User: The target is a DNA-binding protein from Bradyrhizobium.

Target sequence: MATEQAPANYLPRKKAGAYIGERVRGRPYSEITLIGWERDGRGPPVTRIGRDVVYFIPSIEKWMRDQEQSVPGRRQSASAA

Starting antibody Fv, numbered sequentially along each chain: VH: EVQLQESGPSLVKPSQTLSLTCSVTGDSITSGYWSWIRKFPGNKLEYMGYIKYNGDTAYHPSLKSRISITRDTSKNQHYLQLSSVTTEDTATYYCANTGLDYWGEGTLVTVSA VL: DIVLTQSPATLSVTPGDSVSLSCRASQSVDELLHWYQQKSHESPRLLIKYAEQRDSGIPSRFSGSGSGTDFTLSINSVETEDFGMYFCQQDVKLPYTFGGGTKLEIK

Predicted complex (target, then binder):
């Protein structure tokens, strides 16, 4: 039986916003927010498959775990030698 | 840590072209977006435009006819040119990285006859 | 163009007071509203991205809230190093714009 579901591991930008927002704050992030994150290098990795912009769910989940390591307002020593 | 430094003349005559250099260390300008912002007397900030990692640019619509942002990836520098300046272009000019996380020290440019 | 209106223009406080700074957008900027601090003779410093995300190294006494058109920067227990200018900024669409600023000064 062919599955009717979209590829299980990828979400389009709108659904990625909902996936993240519902897990982080209980409501979706908008596509505009995710586009801004991508522009600023702050969001989860984006995958381009042909013309489609999609998010790989395991990469989203890794990104969310990495945000748990950051303490808001705490300096990070990213430039330390 | 990204560091940015503006350089260029501090005095420009009306009708000339203002030319500034932003020198970037700690990151490659072939990654992300690189911006110019200016602050007028009276604490008004204006976003002027950016150059992307691939060389594409976008500008403030009111400046589009006079502004050019370019780069030299071998020097890790990007440049602002603003043509046909008037005294209204007197401002402190800043360069900044993607998302405006890091700003240069700023350089005051005075346009005066 | 999206106009960002900051209020009050000046806020005079004693160290230890808690304060709120307002930024209102003329149309929705969703969550693409960012806060910067600028002290005399310094470059702007990022405080808050995307309305509520404190930047690395920013003290926890700074917090941001809001979405759409109404945004607030809160400073819990103002310290002497906090005095200076505060700007909001949107980058939903060009021209990206800044607010006119709020000056936080010692009473």
């Amino acid at each position: 039986m062919a599955t009717e579901q979209a590829p299980a591991n990828y979400l389009p930008r709108k659904k990625a916003g909902a996936y993240i927002g519902e897990r982080v704050r209980g409501r979706p992030y908008s596509e505009i927010t995710l586009i801004g994150w991508e522009r600023d290098g702050r969001g989860p990795p984006v995958t381009r498959i042909g013309r489609d912009v999609v998010y790989f769910i395991p990469s989203i989940e890794k990104w969310m775990r990495d945000q748990e390591q950051s303490v808001p307002g705490r300096r990070q020593s990213a430039s330390a030698a | 840590e990204v560091q940015l430094q503006e350089s260029g003349p501090s005095l420009v005559k009306p009708s000339q072209t203002l030319s500034l250099t932003c020198s970037v260390t700690g990151d490659s300008i072939t990654s992300g977006y690189w911006s110019w912002i200016r602050k007028f007397p009276g604490n008004k900030l204006e976003y002027m435009g950016y150059i992307k990692y691939n060389g594409d640019t976008a500008y403030h619509p009111s400046l589009k006819s006079r502004i050019s942002i370019t780069r030299d990836t071998s020097k890790n520098q990007h440049y602002l040119q603003l043509s046909s300046v008037t005294t209204e272009d007197t401002a402190t000019y800043y360069c900044a990285n993607t998302g405006l996380d890091y700003w240069g020290e700023g350089t005051l440019v005075t346009v005066s006859a | 163009d999206i106009v960002l209106t900051q209020s009050p223009a000046t806020l005079s406080v004693t160290p230890g007071d808690s304060v709120s700074l307002s930024c209102r957008a003329s149309q929705s900027v969703d969550e693409l509203l960012h806060w910067y601090q600028q002290k005399s003779h310094e470059s702007p410093r990022l405080l808050i991205k995307y309305a509520e995300q404190r930047d690395s190294g920013i003290p926890s006494r700074f917090s941001g809230s809001g979405s759409g058109t109404d945004f607030t920067l809160s400073i819990n227990s103002v310290e002497t190093e906090d005095f200076g200018m505060y700007f909001c900024q949107q980058d939903v669409k060009l021209p990206y714009t800044f607010g006119g600023g709020t000056k936080l000064e010692i009473k």

Expert: The structures and binding outcomes that follow are all computer predictions, not measurements.

User: In the first trial, is VL Tyr50→Arg an upgrade for binding over the starting template?

Expert: No, it's predicted to be a large downgrade. This CDR-L2 tyrosine lies against target Gly36 and Trp37 and hydrogen-bonds to their backbone. It also hydrogen-bonds to target Asp40 and touches Arg42. Arginine gives no reliable binding pose, probably because it removes a well-fitted ring and brings positive charge near the target's arginines.

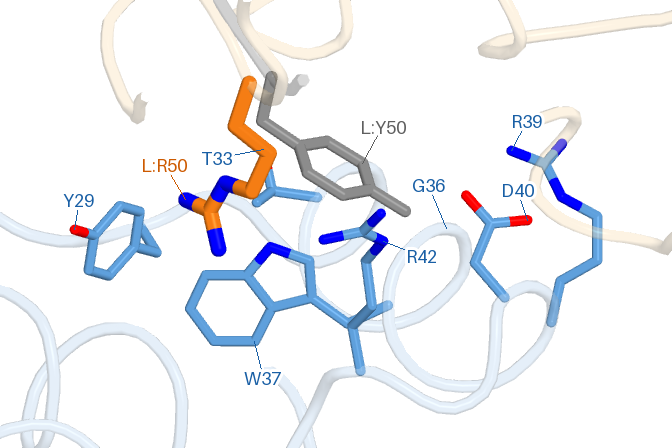
VL Tyr50→Arg laid onto the template's pose, with the old side chain gray, the new one orange and target residues, including Gly36, Trp37, Asp40 and Arg42, blue. Dashes in these pictures mark polar contacts in a single prediction; the description keeps to bonds found in a majority of the models.

User: How does VL Arg54→Gln alter the interaction with the target?

Expert: It leaves the predicted interaction essentially unaltered. Neither side chain keeps a consistent contact with the target from this CDR-L2 position, which may be why removing the charge matters so little. The template keeps arginine.

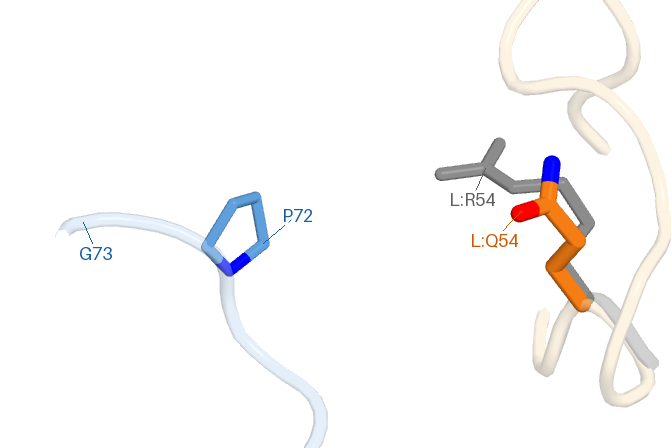
VL Arg54→Gln with target Pro72 and Gly73.

User: What's the binding outcome of VH Gly99→Tyr?

Expert: A large predicted reduction. This CDR-H3 glycine only grazes target Asp40, and the tyrosine variant cannot be placed on the target with confidence. The loop may lack room for a ring, or need a backbone shape that glycine adopts more easily.

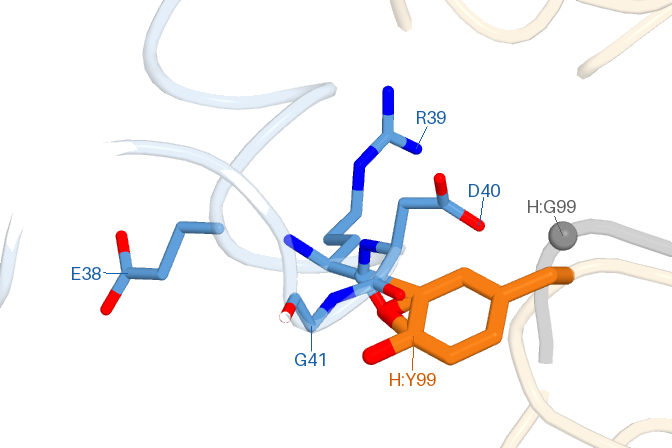
VH Gly99→Tyr with target Glu38, Arg39, Asp40 and Gly41.

User: Is VL Asp91→Tyr an upgrade over the template?

Expert: No, it's a steep downgrade in modelled binding. From CDR-L3, the aspartate holds target Arg39 through a salt bridge, a backbone hydrogen bond and close packing. Tyrosine yields no dependable pose. Losing that charge pair seems to outweigh any relief of repulsion from nearby target Asp40.

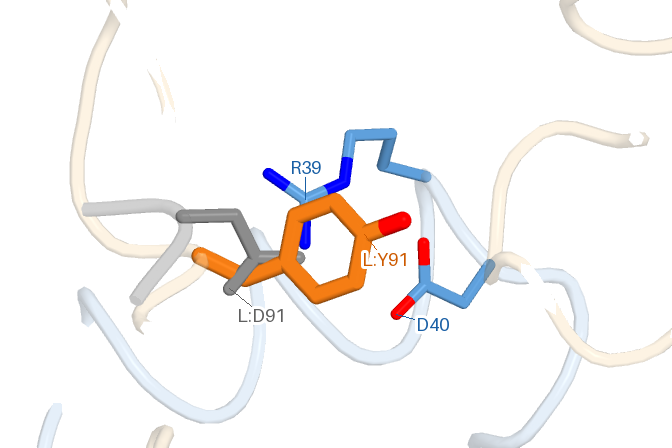
VL Asp91→Tyr overlaid on the template's pose, with target Arg39 and Asp40.

User: State how VL Lys49→Gln alters the interaction.

Expert: The predicted interaction is diminished. Although it is a framework residue, the lysine forms a salt bridge with target Asp40 and rests against Arg42 despite their like charges. With glutamine, the pose is uncertain. A neutral amide cannot replace the salt bridge, which may account for the loss.

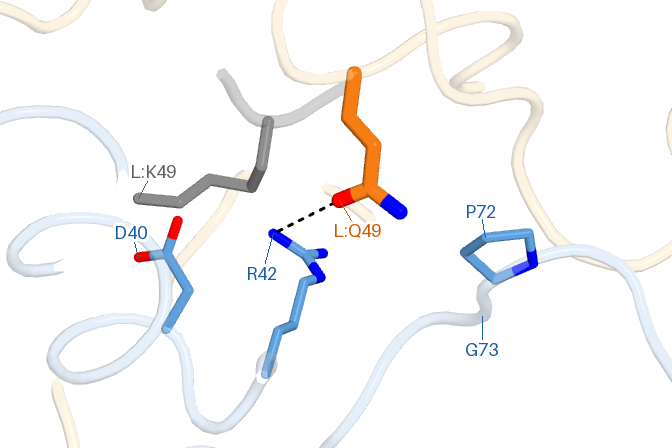
VL Lys49→Gln with target Asp40, Arg42, Pro72 and Gly73.

User: What's the binding outcome of VL Val92→Ile?

Expert: A predicted improvement. Valine at this CDR-L3 position makes no lasting contact, whereas isoleucine, one carbon larger, reaches target Ile32. Bringing two hydrophobic side chains together probably shields some of their surface from water. The mutation joins the template.

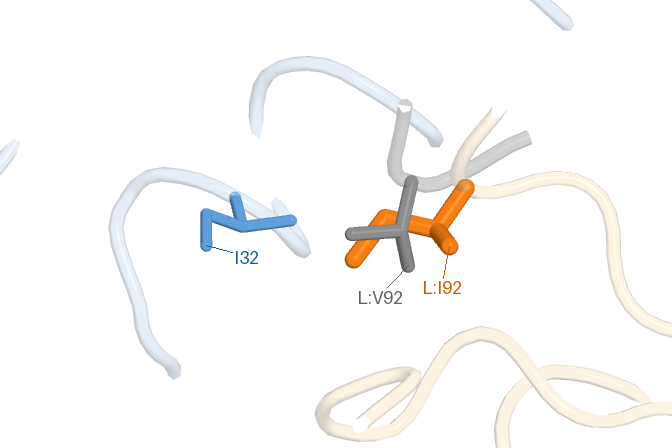
VL Val92→Ile with target Ile32.

User: Is VH Tyr102→Lys an upgrade over the new template?

Expert: No, it's computed to be a major downgrade. The tyrosine, at the end of CDR-H3, leans on target Arg74, and the lysine variant has no trustworthy pose. An aromatic ring is a good neighbor for arginine, while another positive charge would tend to repel it.

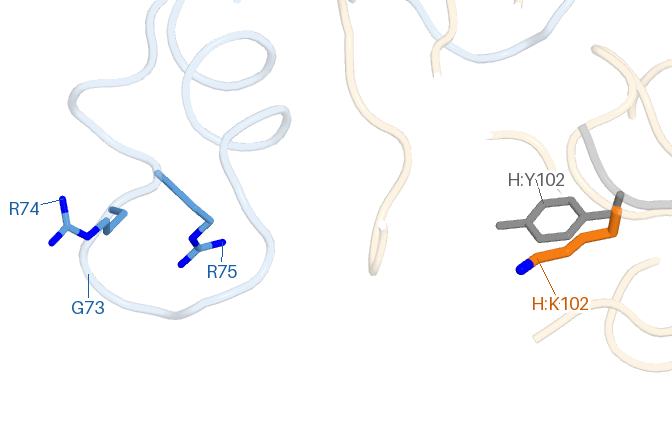
VH Tyr102→Lys with target Gly73, Arg74 and Arg75.

User: How does VL Lys49→Trp change the interaction?

Expert: The modelled interaction is greatly diminished, and no convincing pose emerges. Like glutamine, tryptophan cannot reproduce the lysine's salt bridge to target Asp40. Its bulk may also crowd the space beside target Arg42, which would fit the larger loss.

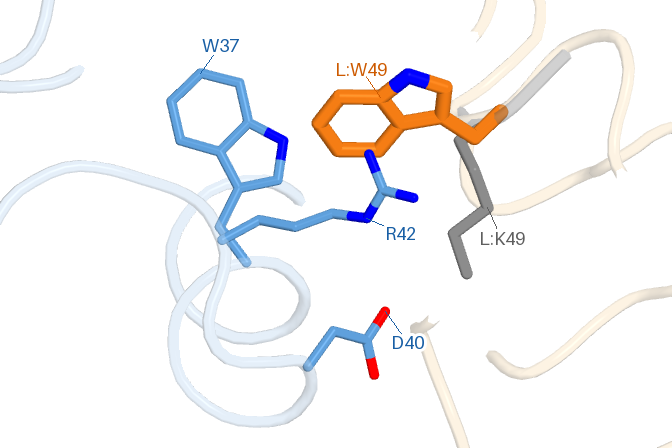
VL Lys49→Trp placed on the template's pose, with target Trp37, Asp40 and Arg42.

User: What's the outcome for binding of VH Asp101→His?

Expert: A sharp predicted reduction. This CDR-H3 aspartate forms a salt bridge with target Arg42, and with histidine the binding arrangement is unresolved. Histidine is larger and mostly neutral, so it may take up room near the arginine without offering a compensating attraction.

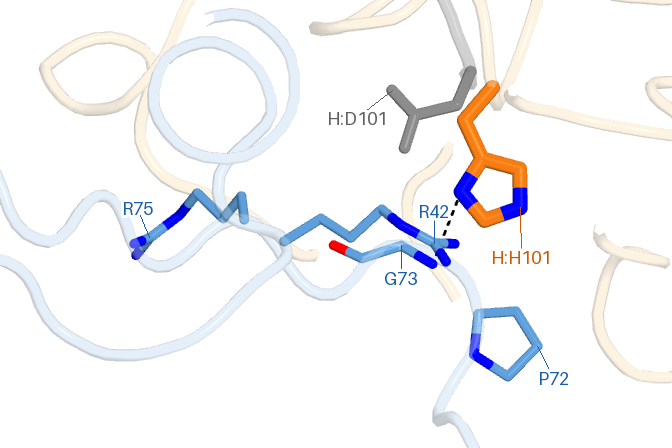
VH Asp101→His with target Arg42, Pro72, Gly73 and Arg75.

User: Is VL Asp55→Glu an upgrade for binding?

Expert: Yes, it's a predicted upgrade. Both acids form a salt bridge from CDR-L2 to target Arg42, so the contacts alone don't explain the gain. Glutamate's extra methylene may let the charges meet at a more comfortable distance or angle. The template now carries VL Glu55 alongside VL Ile92.

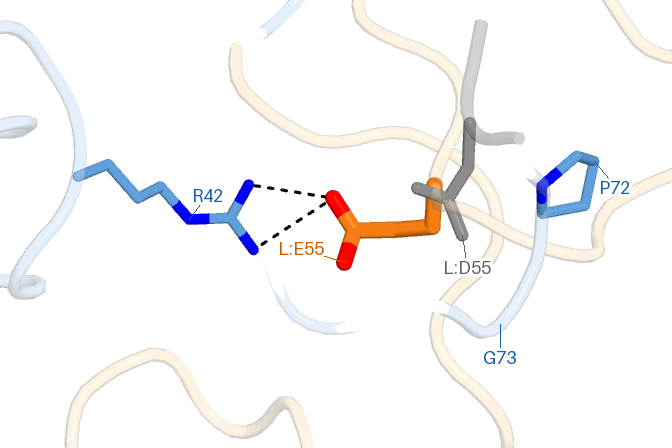
VL Asp55→Glu with target Arg42, Pro72 and Gly73.

User: State how VL Gln53→Ile affects the interaction.

Expert: The interaction is predicted to be much diminished. This CDR-L2 glutamine only brushes target Tyr29 and Trp37, yet isoleucine leaves no reliable pose. Such light contacts don't explain so large a loss. Possibly a branched, nonpolar side chain disturbs the loop that also carries VL Tyr50.

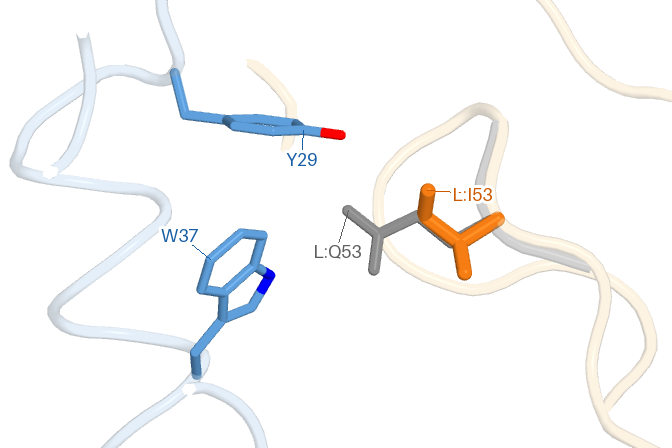
VL Gln53→Ile superimposed on the template's pose, with target Tyr29 and Trp37.

User: What's the binding outcome of VH Asp101→Trp?

Expert: A large reduction in computed binding. The aspartate that pairs with target Arg42 gives way to a bulky, uncharged ring system, and the complex can no longer be modelled with confidence. As with histidine, crowding is a plausible cause.

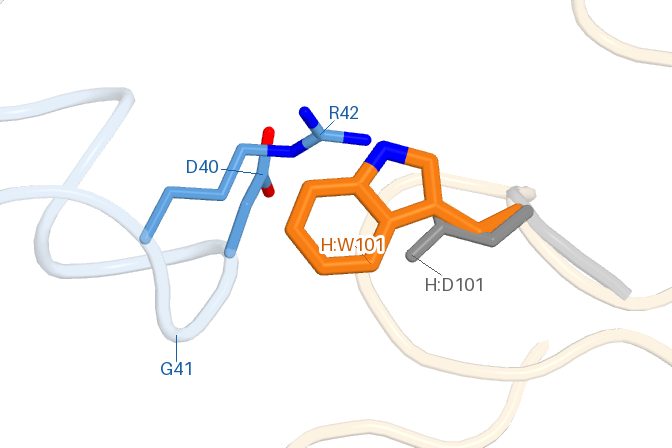
VH Asp101→Trp laid onto the template's pose, with target Asp40, Gly41 and Arg42.

User: Is VH Thr98→Ser an upgrade over the template?

Expert: No, it's predicted to be a sideways move. In the template, this CDR-H3 threonine sits against target Arg39, while serine only skims Arg39 and Asp40. The threonine's methyl group apparently contributes little, and the template stays as it is.

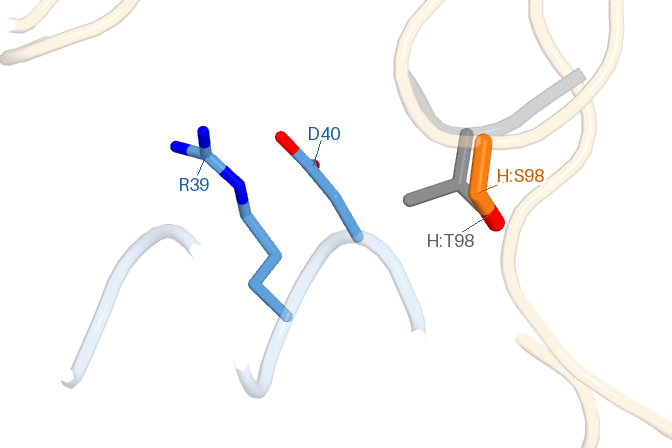
VH Thr98→Ser with target Arg39 and Asp40.

User: How does VL Glu52→Trp alter the interaction?

Expert: The computed interaction is diminished. The CDR-L2 glutamate forms salt bridges with target Arg25 and Arg27. Tryptophan instead settles against target Tyr29, and the binder shifts position. The new aromatic contact seems a poor trade for charge pairing at this basic patch.

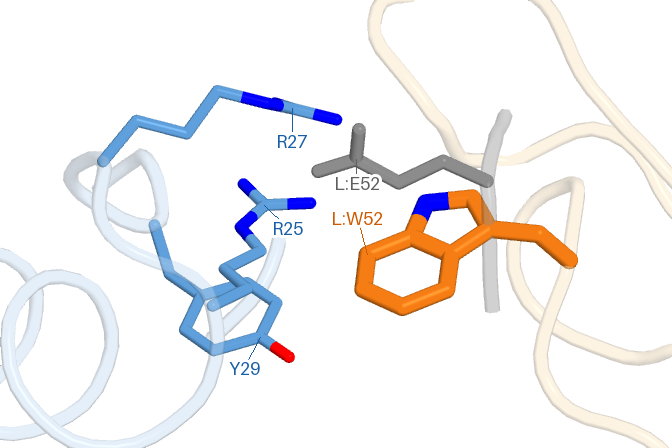
VL Glu52→Trp with target Arg25, Arg27 and Tyr29.

User: What's the binding outcome of VH Asp101→Gly?

Expert: An improvement in predicted binding. Glycine gives up the salt bridge and hardly contacts target Arg42, but nearby VH Gly99 gains a backbone hydrogen bond to that arginine. Elsewhere, VL Asp30 loses its hydrogen bond to target Thr33.

Removing the side chain may give CDR-H3 the room or flexibility to engage the arginine through its backbone. It also suggests that histidine and tryptophan suffer from their bulk more than from the missing charge. VH Gly101 is carried into the template.

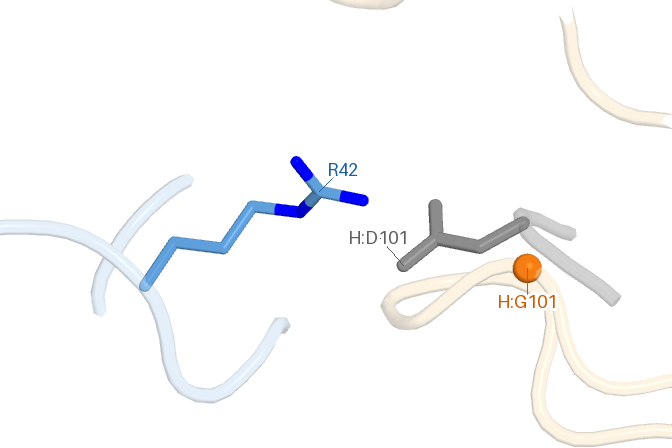
VH Asp101→Gly with target Arg42.

User: Is VL Leu32→His an upgrade over this template?

Expert: No, it's a large predicted downgrade. The CDR-L1 leucine nestles against target Ile32. Histidine keeps that contact and adds a hydrogen bond to the same residue's backbone. VL Glu31 also gains a hydrogen bond to target Thr33, while VL Asp30 loses its packing with target Ile32. These changes don't readily explain the drop, though partly burying a polar ring may cost more than the new bonds return.

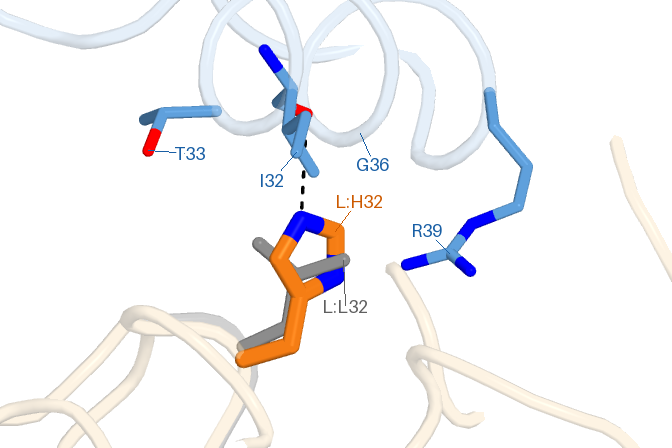
VL Leu32→His with target Ile32, Thr33, Gly36 and Arg39.

User: State how VH Gly32→Leu alters the interaction.

Expert: The modelled interaction is about the same. Glycine at this CDR-H1 position has no regular contact with the target. Leucine reaches target Asp40 and Gly41, and VL Asp30 regains its hydrogen bond to target Thr33. The added contacts bring no clear benefit, perhaps because a hydrophobic side chain gains little against a polar surface. The template keeps glycine.

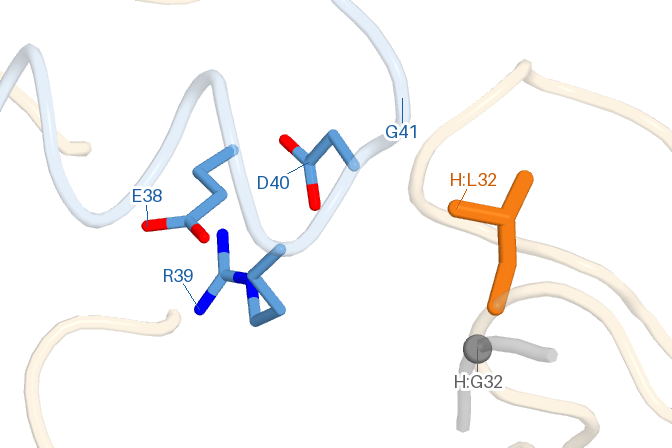
VH Gly32→Leu with target Glu38, Arg39, Asp40 and Gly41.

User: What's the binding outcome of VL Leu32→Phe?

Expert: A predicted reduction. Phenylalanine touches target Ile32, as leucine does, and extends to Gly36 and Arg39, but the pose moves. VL Tyr50 gains packing with target Arg42 while losing its hydrogen bond to the backbone of target Trp37. The hydrogen bond from VL Asp30 to target Ser30 and the salt bridge from VL Glu31 to target Arg25 also disappear. The larger ring seems to push these polar partners out of alignment, and leucine stays.

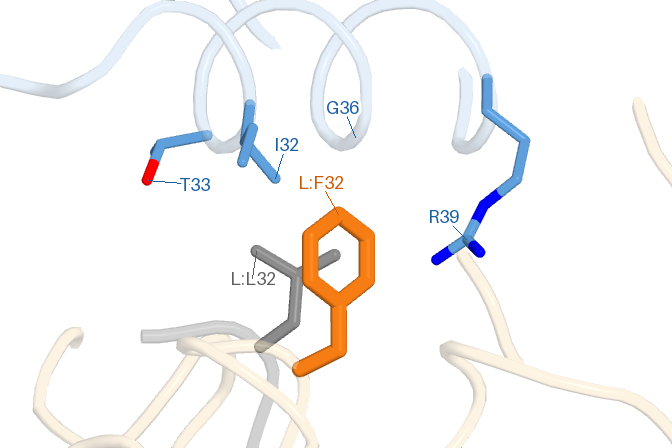
VL Leu32→Phe with target Ile32, Thr33, Gly36 and Arg39.

User: Which design is best overall?

Expert: The template carrying VL Val92→Ile, VL Asp55→Glu and VH Asp101→Gly. It is predicted to bind far better than the starting design, with moderate confidence in the modelled interface.

Final sequence: VH: EVQLQESGPSLVKPSQTLSLTCSVTGDSITSGYWSWIRKFPGNKLEYMGYIKYNGDTAYHPSLKSRISITRDTSKNQHYLQLSSVTTEDTATYYCANTGLGYWGEGTLVTVSA VL: DIVLTQSPATLSVTPGDSVSLSCRASQSVDELLHWYQQKSHESPRLLIKYAEQRESGIPSRFSGSGSGTDFTLSINSVETEDFGMYFCQQDIKLPYTFGGGTKLEIK

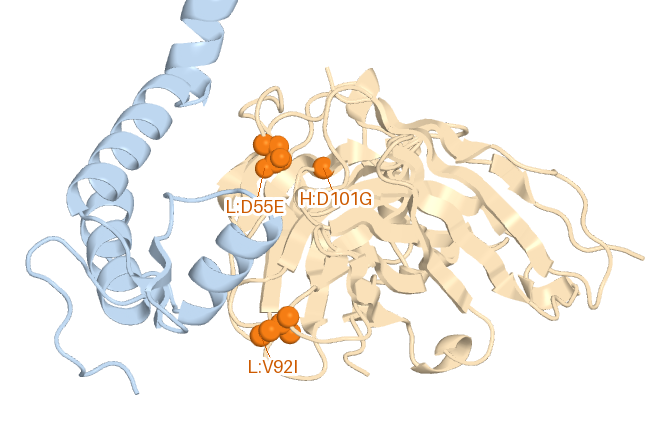
The whole final complex, with the target pale blue, the binder pale orange and the side chains that differ from the start as orange spheres.

User: What does this target want from a binder?

Expert: The predictions favor acidic side chains facing its arginines, supplied mainly by VL. VL Glu31 pairs with target Arg25, VL Glu52 with Arg25 and Arg27, VL Asp91 with Arg39, and VL Glu55 with Arg42, where glutamate does better than aspartate. Target Asp40 calls for the opposite charge, provided by VL Lys49. Beside that lysine, VL Tyr50 offers a ring to lie on the target helix at Gly36 and Trp37, along with hydrogen bonds to that stretch.

Around target Ile32, they favor medium-sized aliphatic side chains, namely VL Leu32 and VL Ile92. In CDR-H3, they favor VH Gly99 and VH Gly101, with the backbone meeting target Arg42. VL Gln53 and VH Tyr102 are also worth keeping, although each is compared with only one alternative.

They disfavor rings at VH positions 99 and 101 and VL positions 32, 49, 52 and 91, a neutral replacement for VL Lys49, and positive charges in place of VL Tyr50 or VH Tyr102. Extra contacts alone do not ensure better predicted binding: the gains here come from lengthening a side chain by one carbon or removing one altogether.